# Mutating a minibinder against an HTH luxR-type domain-containing protein

The surface covered by the binder was a largely nonpolar stretch of helices and neighbouring loops, with some polar and charged side chains among them. It belonged to the target, an HTH luxR-type domain-containing protein from a Chloroflexota bacterium. The binder, in which all mutations were made, had 81 residues and three helices. All structures and binding outcomes here were computed, and none was measured.

Target sequence: MAAQIAGNDEWLTTVEARAQHNLSLAAGLFSTTMARVGLALIAVQRDDAASAQEQYNALAPVPGIMVFYIGTDQVLGLLSITLGRLDQAVAHFEDSREFCRKAGFQPNLAWTCYDYAGALSQRNGPGDRDRATALLDESLTIATELGMRPLMERVAARQQDLASQPATPATYPDGLTQREVEVLQLVALGKNNREIAEELVISLRTVAHHVTSILSKTGSANRTEAAAYAARQGLVSW

Starting binder and first lead: MSEKDITQQEFAIVNFAYFLKVLDKAIEKGMSDEEIDKALEKGFEKMEKLMEEFFKSYNPKLVELQRKATKFFLEKLKKLQ

Computed backbone of the complex, before any changes:
């Protein structure tokens, strides 16, 4: 019922009109923000770039919070996709993913990873296919543990679409793999191997292997030089 | 069509529509911004039961965190205004 209602175009037009009316009458900061998030999601569903731009401008100054059980960083990422600004979308989804991980919001983390992979698949730049694959694996692991059937089905479909997509060769400098870039980025943030292993959910020995490979490929004598390398190459992710 | 098949975005839009009904009533009554905040907080409490149905009681923590985040958000935005 709820899914069938949300997919009804006449109903969405009615909800949109009511939200616009409420914005014209209400000036409360909370009610305005809630209306803007709702309008943003309708714009995303309708692929309405004009409305997406309006809602993005209104929501971008607002720090990340949870509204209608979806994070505002995730909404900004979705709006960015609708606007065709895929680099911007990727940045917002990374902020959403980090927030959800730290807060322990596992269902939201799974949906964010799914949307994030979608942005990377659409951008299809160097390393994006490998990172999208890893994000879909993270999403599927969580969704399977929690029994989130709609997400599991969507992840499977996106995994299939990604597999049929012509591969863009990885063009990370000096032959770095996507996993090595993920490790290098955490090294650049000052994380030690234990912290990296915990964040990427891999063994300490696997992290040590990646660090050794990174030092060799980048010509770095130590982690400090590798961090400097990451900054020079524009590989730093925040 | 099963309600188990609802996506995050579809769930959010439906909850938004429910929120609009609360807001419509508050505006019709001429409620102040503070009264609207209280009405919205009460609406989130009712939403807790709907969430249990959709998330099979897995997210009572999420509802609580949502409520806290909403209050904190409102306080931050009032200070910025």
């Amino acid at each position: 019922m709820a899914a069938q209602i949300a997919g009804n175009d006449e109903w969405l037009t009615t909800v949109e009109a009511r939200a616009q009316h409420n914005l014209s009458l209400a000036a409360g900061l909370f009610s305005t923000t809630m209306a803007r998030v709702g309008l943003a999601l309708i714009a995303v569903q309708r692929d309405d770039a004009a409305s997406a731009q309006e809602q993005y401008n209104a929501l971008a100054p607002v720090p990340g919070i949870m509204v209608f059980y979806i994070g505002t960083d995730q909404v900004l990422g979705l709006l960015s996709i609708t606007l065709g600004r895929l680099d911007q979308a990727v940045a917002h989804f990374e902020d959403s993913r980090e927030f959800c991980r730290k807060a322990g919001f596992q269902p939201n983390l799974a949906w964010t990873c799914y949307d994030y992979a979608g942005a990377l698949s659409q951008r299809n730049g160097p390393g994006d296919r490998d990172r999208a694959t890893a994000l879909l694996d993270e999403s599927l692991t969580i969704a399977t543990e929690l029994g989130m059937r709609p997400l599991m089905e969507r992840v499977a479909a996106r995994q299939q679409d990604l597999a049929s997509q012509p591969a863009t060769p990885a063009t990370y400098p000096d032959g770095l793999t996507q996993r090595e870039v993920e490790v290098l980025q955490l090294v650049a943030l000052g994380k030690n191997n234990r912290e990296i292993a915990e964040e990427l959910v891999i063994s300490l020995r696997t992290v040590a292997h990646h660090v050794t490979s990174i030092l060799s490929k980048t010509g770095s004598a130590n982690r400090t030089e590798a961090a400097a390398y990451a900054a020079r190459q524009g590989l730093v992710s925040w | 069509m099963s309600e188990k098949d609802i996506t995050q975005q579809e769930f959010a839009i439906v909850n938004f529509a429910y929120f609009l009904k609360v807001l419509d009533k508050a505006i019709e009554k001429g409620m102040s911004d503070e009264e609207i905040d209280k009405a919205l907080e009460k609406g989130f409490e009712k939403m807790e039961k709907l969430m249990e149905e959709f998330f099979k009681s897995y997210n009572p923590k999420l509802v609580e965190l949502q409520r806290k985040a909403t209050k904190f958000f409102l306080e931050k935005l009032k200070k910025l205004q």

## The binder's first helix and the loop before it

As a result of glutamate in place of Ala12 and tyrosine in place of Phe16, much predicted affinity was lost. Ala12 had grazed target Leu41, Phe68 and Ile70, while Phe16 had sat among target Val15, Ala19, Ala35, Gly38 and Phe68. The variant could not be placed reliably on the target. A charge and a hydroxyl could each be costly in such nonpolar surroundings, but their effects were not separated.

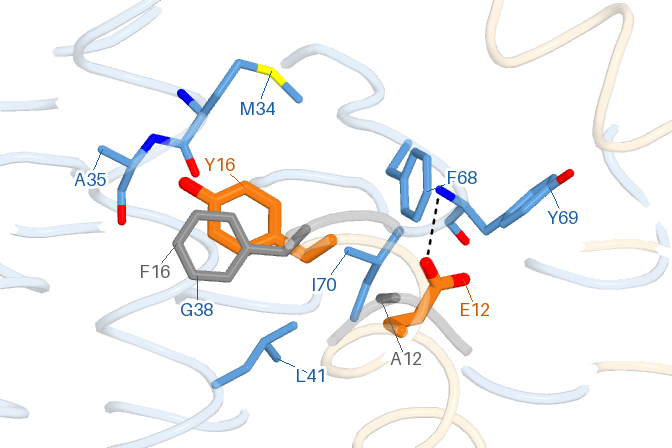
Tyrosine in place of Phe16 and glutamate in place of Ala12 (old side chains gray, new ones orange), with target Met34, Ala35, Gly38, Leu41, Phe68 and Ile70 in blue. Throughout, dashed lines are the polar contacts of just the one model drawn; the discussion ignores those that don't recur across predictions.

Isoleucine in place of Thr7, with valine in place of Ile27, appeared highly detrimental to modelled binding. Thr7, in the opening loop, had rested against target Trp111 and Arg154, and Ile27 against target Asn22 and Leu25. No dependable bound arrangement emerged, so there were no new contacts to explain the loss.

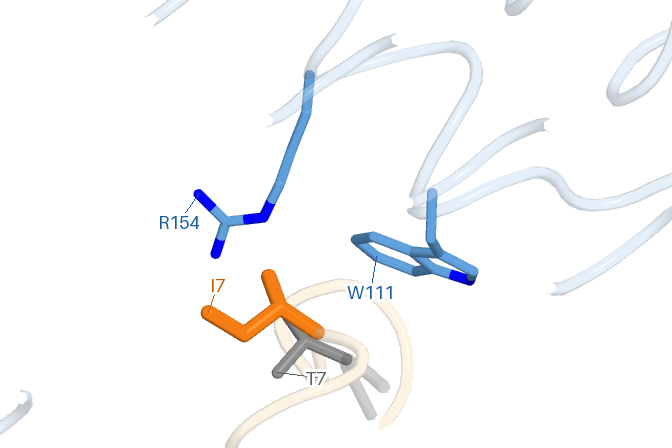
Isoleucine in place of Thr7, with target Trp111 and Arg154.

Isoleucine in place of Val14, when compared with the current lead, produced roughly equivalent predicted binding. Both side chains lay against target Ala2, so the added carbon seemed to find nothing new to cover. The starting design remained the lead.

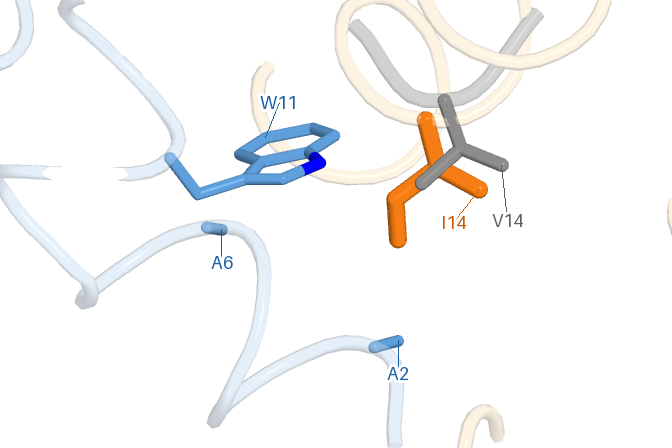
Isoleucine in place of Val14, with target Ala2, Ala6 and Trp11.

With methionine in place of Glu10, affinity was expected to decrease. Glutamate had touched target Ala3 and Ala6, whereas methionine kept only Ala6, and binder Val14 moved from target Ala2 to Ile5. A more hydrophobic side chain apparently brought no better fit against the start of the target chain.

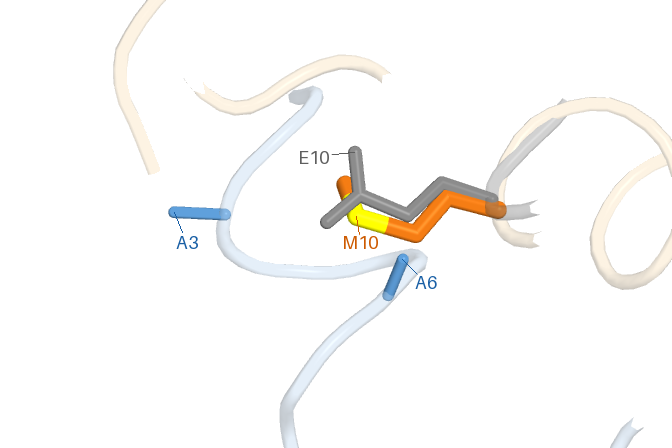
Methionine in place of Glu10, with target Ala3 and Ala6.

In the variant with tyrosine in place of Leu20, interaction was predicted to be disfavoured. Tyrosine kept leucine's contacts with target Val15 and Ala19, added Arg18, Asn22, Met34 and Ala35, and hydrogen-bonded to the Met34 backbone. However, binder Phe16 traded target Val15, Ala19 and Ala35 for Val37 and Leu41. The larger ring may have won its contacts by crowding a well-seated neighbour.

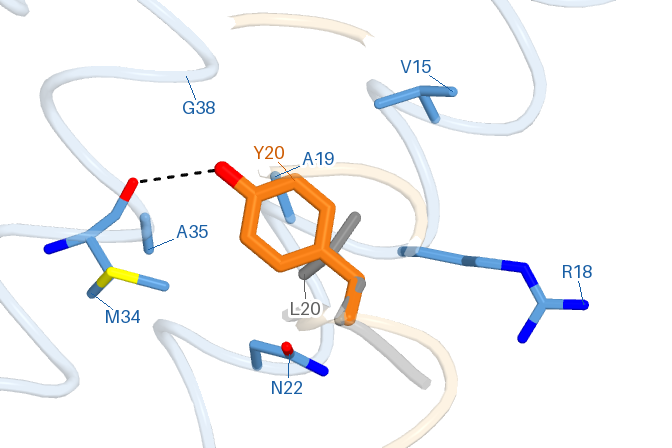
Tyrosine in place of Leu20, with target Val15, Arg18, Ala19, Asn22, Met34 and Ala35.

Leucine in place of Ile13 plus isoleucine in place of Val14, set against the current lead, gave the predicted advantage to the variant. Leu13 retained target Trp11 and Leu41 and also reached Ala6, while position 14 left target Ala2 and only brushed Ile5. Since Ile14 alone had been neutral, the gain probably came from leucine, whose branching farther from the backbone may have fitted better, at least alongside Ile14. Both mutations were carried forward.

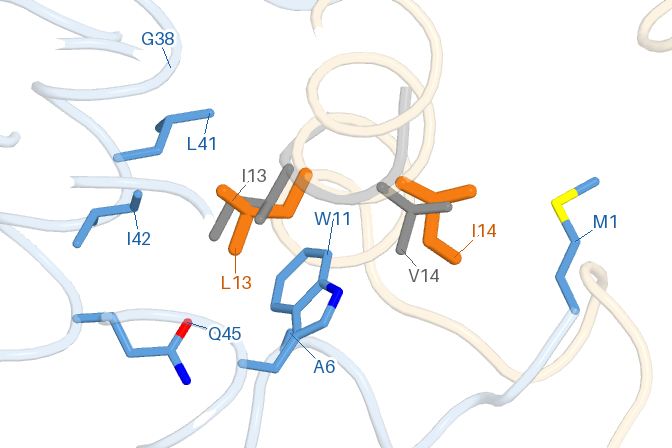
Leucine in place of Ile13 and isoleucine in place of Val14, with target Ala6, Trp11, Leu41 and Ile42.

## Around target Phe68 and Tyr69

As a result of serine in place of Asn15, computed affinity was neither appreciably gained nor lost. This first-helix position kept target Phe68 and let go of Tyr69, which binder Thr70 now touched. The longer amide seemed dispensable, and the lead was unchanged.

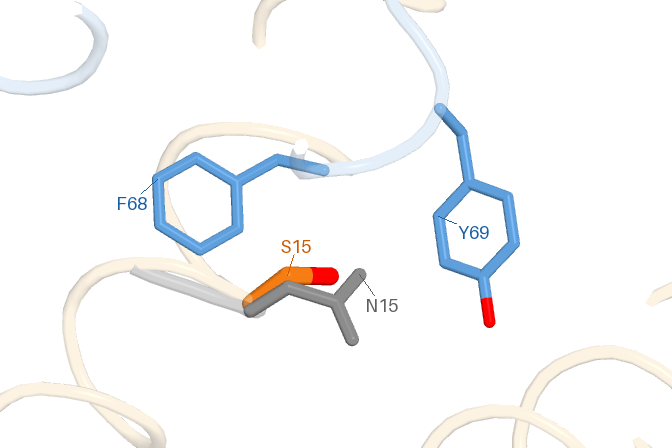
Serine in place of Asn15, with target Phe68 and Tyr69.

Serine in place of Thr70, in the third helix, appeared highly beneficial to predicted binding. Threonine had only skimmed target Tyr69, whereas serine settled against it. Binder Met47, Phe54 and Tyr58 gained target Phe68, Ala2 and Met148 respectively, although binder Asn15 lost Tyr69 and binder Asn59 lost a hydrogen bond to the target's Leu146 backbone. Removing a methyl group may have let the binder seat more closely. This variant became the current lead.

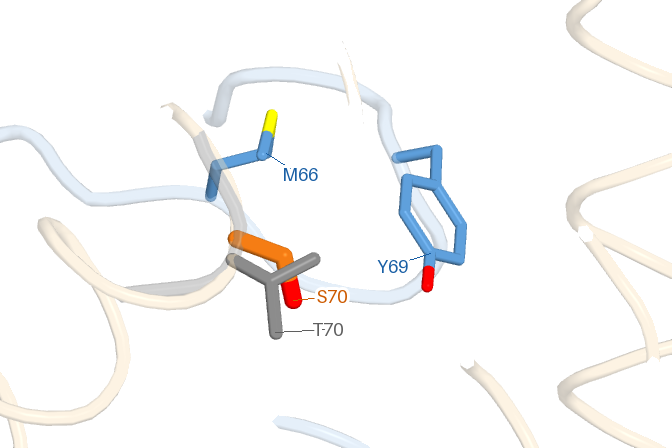
Serine in place of Thr70, with target Met66 and Tyr69.

## The binder's second and third helices

Valine in place of Asp5 and isoleucine in place of Leu62, compared with the current lead, produced much looser modelled binding. Position 5, in the opening loop, stayed at the fringe of target Pro150. Leu62, in the third helix, had spanned target Pro107, Leu146 and Met148, but isoleucine held only Leu146. That poorer fit was a plausible cause, though neither mutation was tested alone.

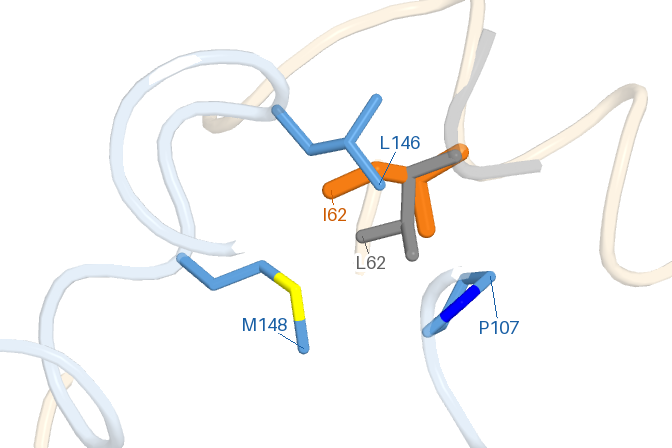
Isoleucine in place of Leu62, with target Pro107, Leu146 and Met148.

With glutamate in place of Asp37 and leucine in place of Phe73, affinity was expected to fall sharply. Asp37, in the second helix, had lain against target Gly28 and Phe30 and hydrogen-bonded to the backbone of Leu29, Phe30 and Ser31. The longer glutamate merely touched Phe30. Binder Phe73 had nestled among target Ile65, Met66, Phe99 and Phe105, whereas leucine scarcely reached Val67. Either loss could have mattered.

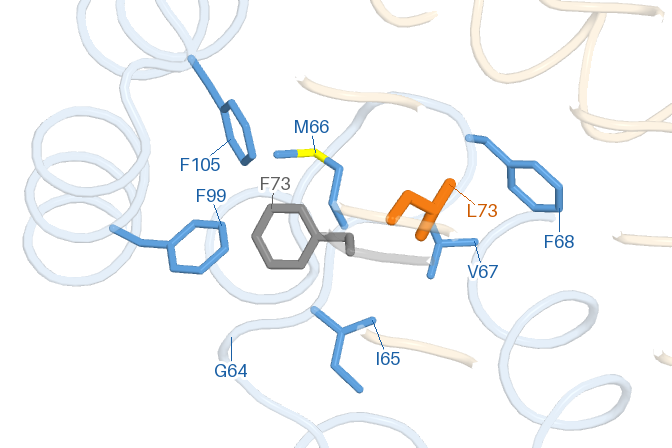
Leucine in place of Phe73, with target Ile65, Met66, Val67, Phe99 and Phe105.

In the variant with glutamate in place of Leu77, interaction was predicted to be strongly disfavoured. Leucine, late in the third helix, had covered target Leu29 and Phe30, while glutamate found no lasting partner. The contacts that binder Met47, Phe54 and Tyr58 had gained with Ser70 also disappeared. A carboxylate probably could not repay the cost of shedding water against this oily patch.

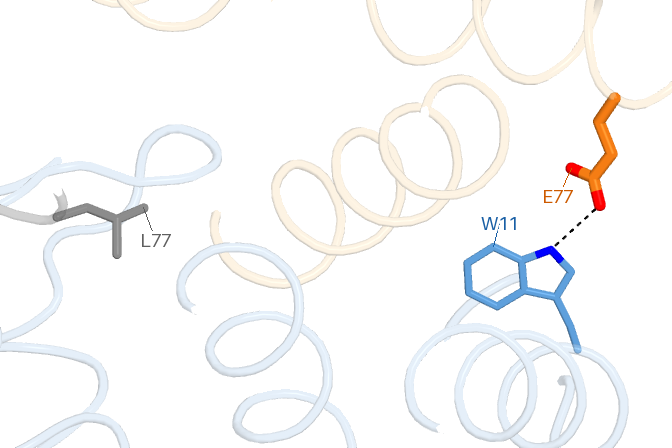
Glutamate in place of Leu77, with the old binder laid onto the new pose and target Trp11 drawn.

## The target's helical face and flanking loops

Methionine in place of Gln9 plus asparagine in place of Phe16, set against the current lead, left a large predicted advantage with the lead. Methionine leaned on target Leu41 and Val44, which glutamine had only grazed. Asparagine hydrogen-bonded to the target's Met34 backbone but gave up the ring's contacts with Val15, Ala19, Gly38 and Phe68, and the binder shifted. Lost aromatic packing was a likely contributor, although the mutations were not separated.

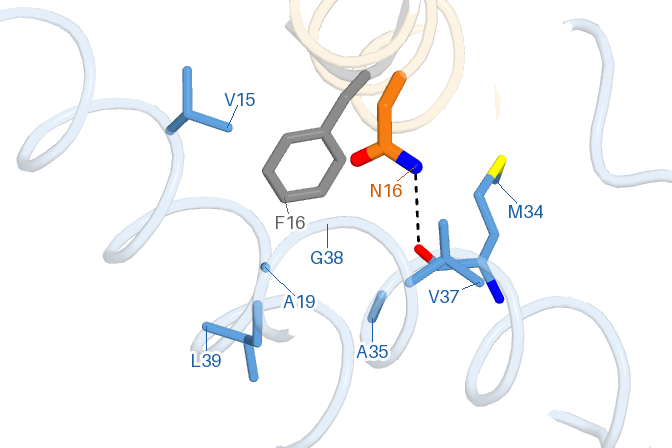
Asparagine in place of Phe16, with target Val15, Ala19, Met34 and Gly38.

As a result of isoleucine in place of Leu13 and glutamine in place of Leu65, a great deal of computed affinity was lost. Ile13 kept target Trp11 and Leu41 and added Leu12. Gln65, in the third helix, kept target Gln106 and Pro107 and hydrogen-bonded to the Gln106 backbone, but lost Leu146. Undoing the earlier change at position 13 and giving up a hydrophobic contact may both have contributed.

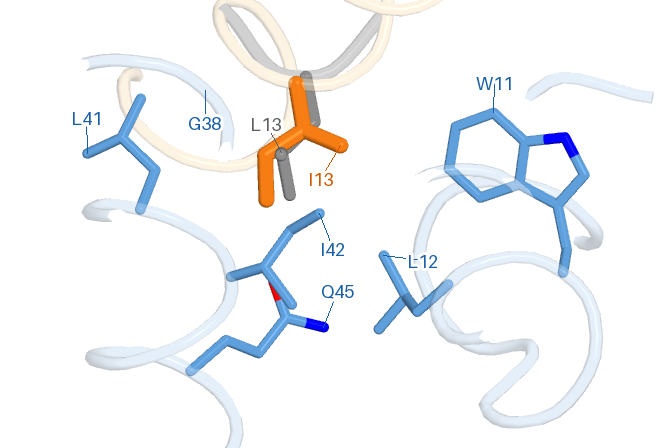
Isoleucine in place of Leu13, with target Trp11, Leu12 and Leu41.

Isoleucine in place of both Phe19 and Lys21 appeared very detrimental to predicted binding. Phe19, in the first helix, had stretched across target Ser31, Met34, Ala35 and Phe68, while isoleucine reached only Met34 and Phe68. Position 21 made no persistent contact in either form. The contacts suggested the missing ring, but an effect of removing the lysine could not be excluded.

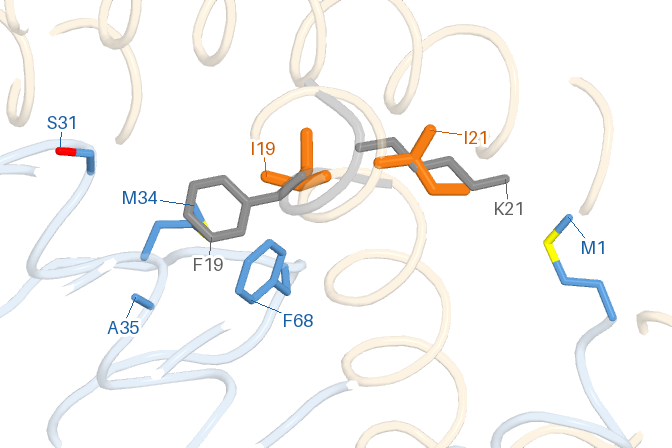
Isoleucine in place of Phe19 and Lys21, with target Ser31, Met34, Ala35 and Phe68.

Glutamate in place of Phe72, compared with the current lead, produced far looser modelled binding. This third-helix ring had met target Phe99 and Phe105. Glutamate retained only Phe105, and neighbouring binder Phe73 also lost target Phe99. The charge probably disrupted an aromatic cluster shared between the two proteins.

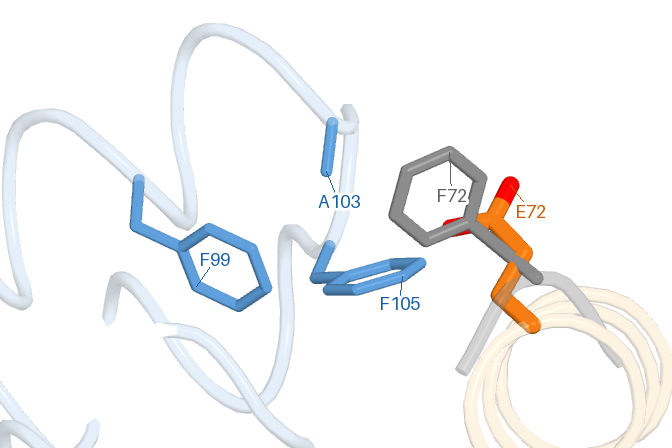
Glutamate in place of Phe72, with target Phe99, Ala103 and Phe105.

With threonine in place of Asp37, affinity was expected to drop steeply. Threonine still touched target Phe30 but lost Gly28 and the hydrogen bonds to the backbone of Leu29, Phe30 and Ser31. Glutamate had lost the same bonds, suggesting that this target loop needed a carboxylate held at aspartate's reach.

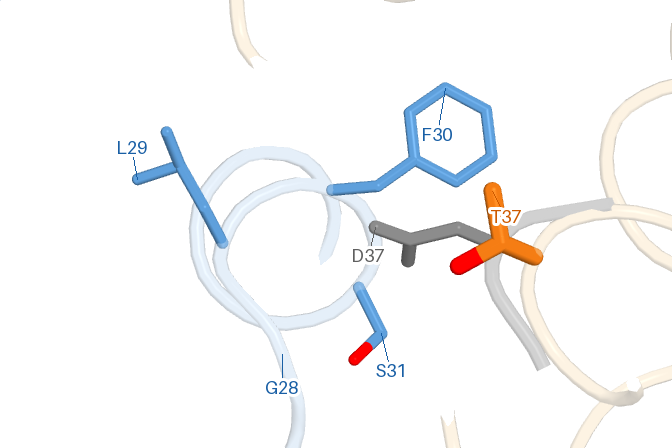
Threonine in place of Asp37, with target Gly28, Leu29, Phe30 and Ser31.

## The whole interface

The best design carried leucine in place of Ile13, isoleucine in place of Val14 and serine in place of Thr70. Its predicted binding was far better than that of the starting design, and its interface was modelled with confidence.

Final binder: MSEKDITQQEFALINFAYFLKVLDKAIEKGMSDEEIDKALEKGFEKMEKLMEEFFKSYNPKLVELQRKASKFFLEKLKKLQ

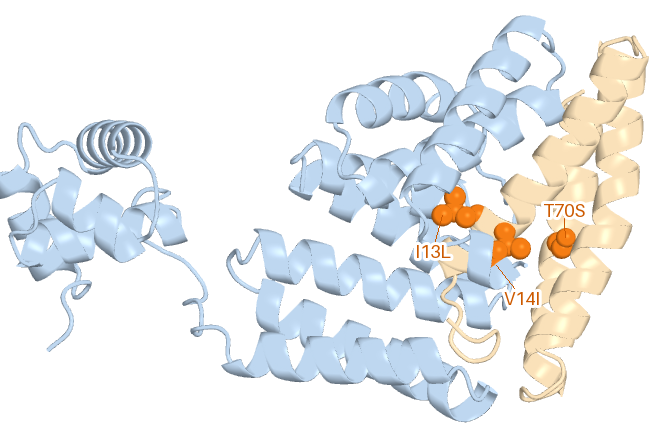
The final complex, with the target pale blue, the binder pale orange and the mutated side chains Leu13, Ile14 and Ser70 as orange spheres.

The predictions favoured a binder that covered this target with closely fitted hydrophobic side chains. On the first helix, that meant leucine at 13 against target Trp11 and Leu41, phenylalanines at 16 and 19 beside target Phe68, and leucine rather than tyrosine at 20. On the third helix, it meant leucines at 62 and 65 near target Pro107 and Leu146, phenylalanines at 72 and 73 against target Phe99 and Phe105, and leucine at 77 over target Leu29 and Phe30. Support for positions 16, 19, 62, 65 and 73 came only from paired mutations and was less certain.

Among polar residues, the predictions favoured a small serine at 70 beside target Tyr69, aspartate at 37 to bond with the target's backbone, and glutamate over methionine at 10. Positions 14 and 15 tolerated the modest changes tried. The models argued against placing charges on the nonpolar patches, shrinking the aromatic side chains, or adding bulk that displaced a neighbour, even when it brought a new hydrogen bond.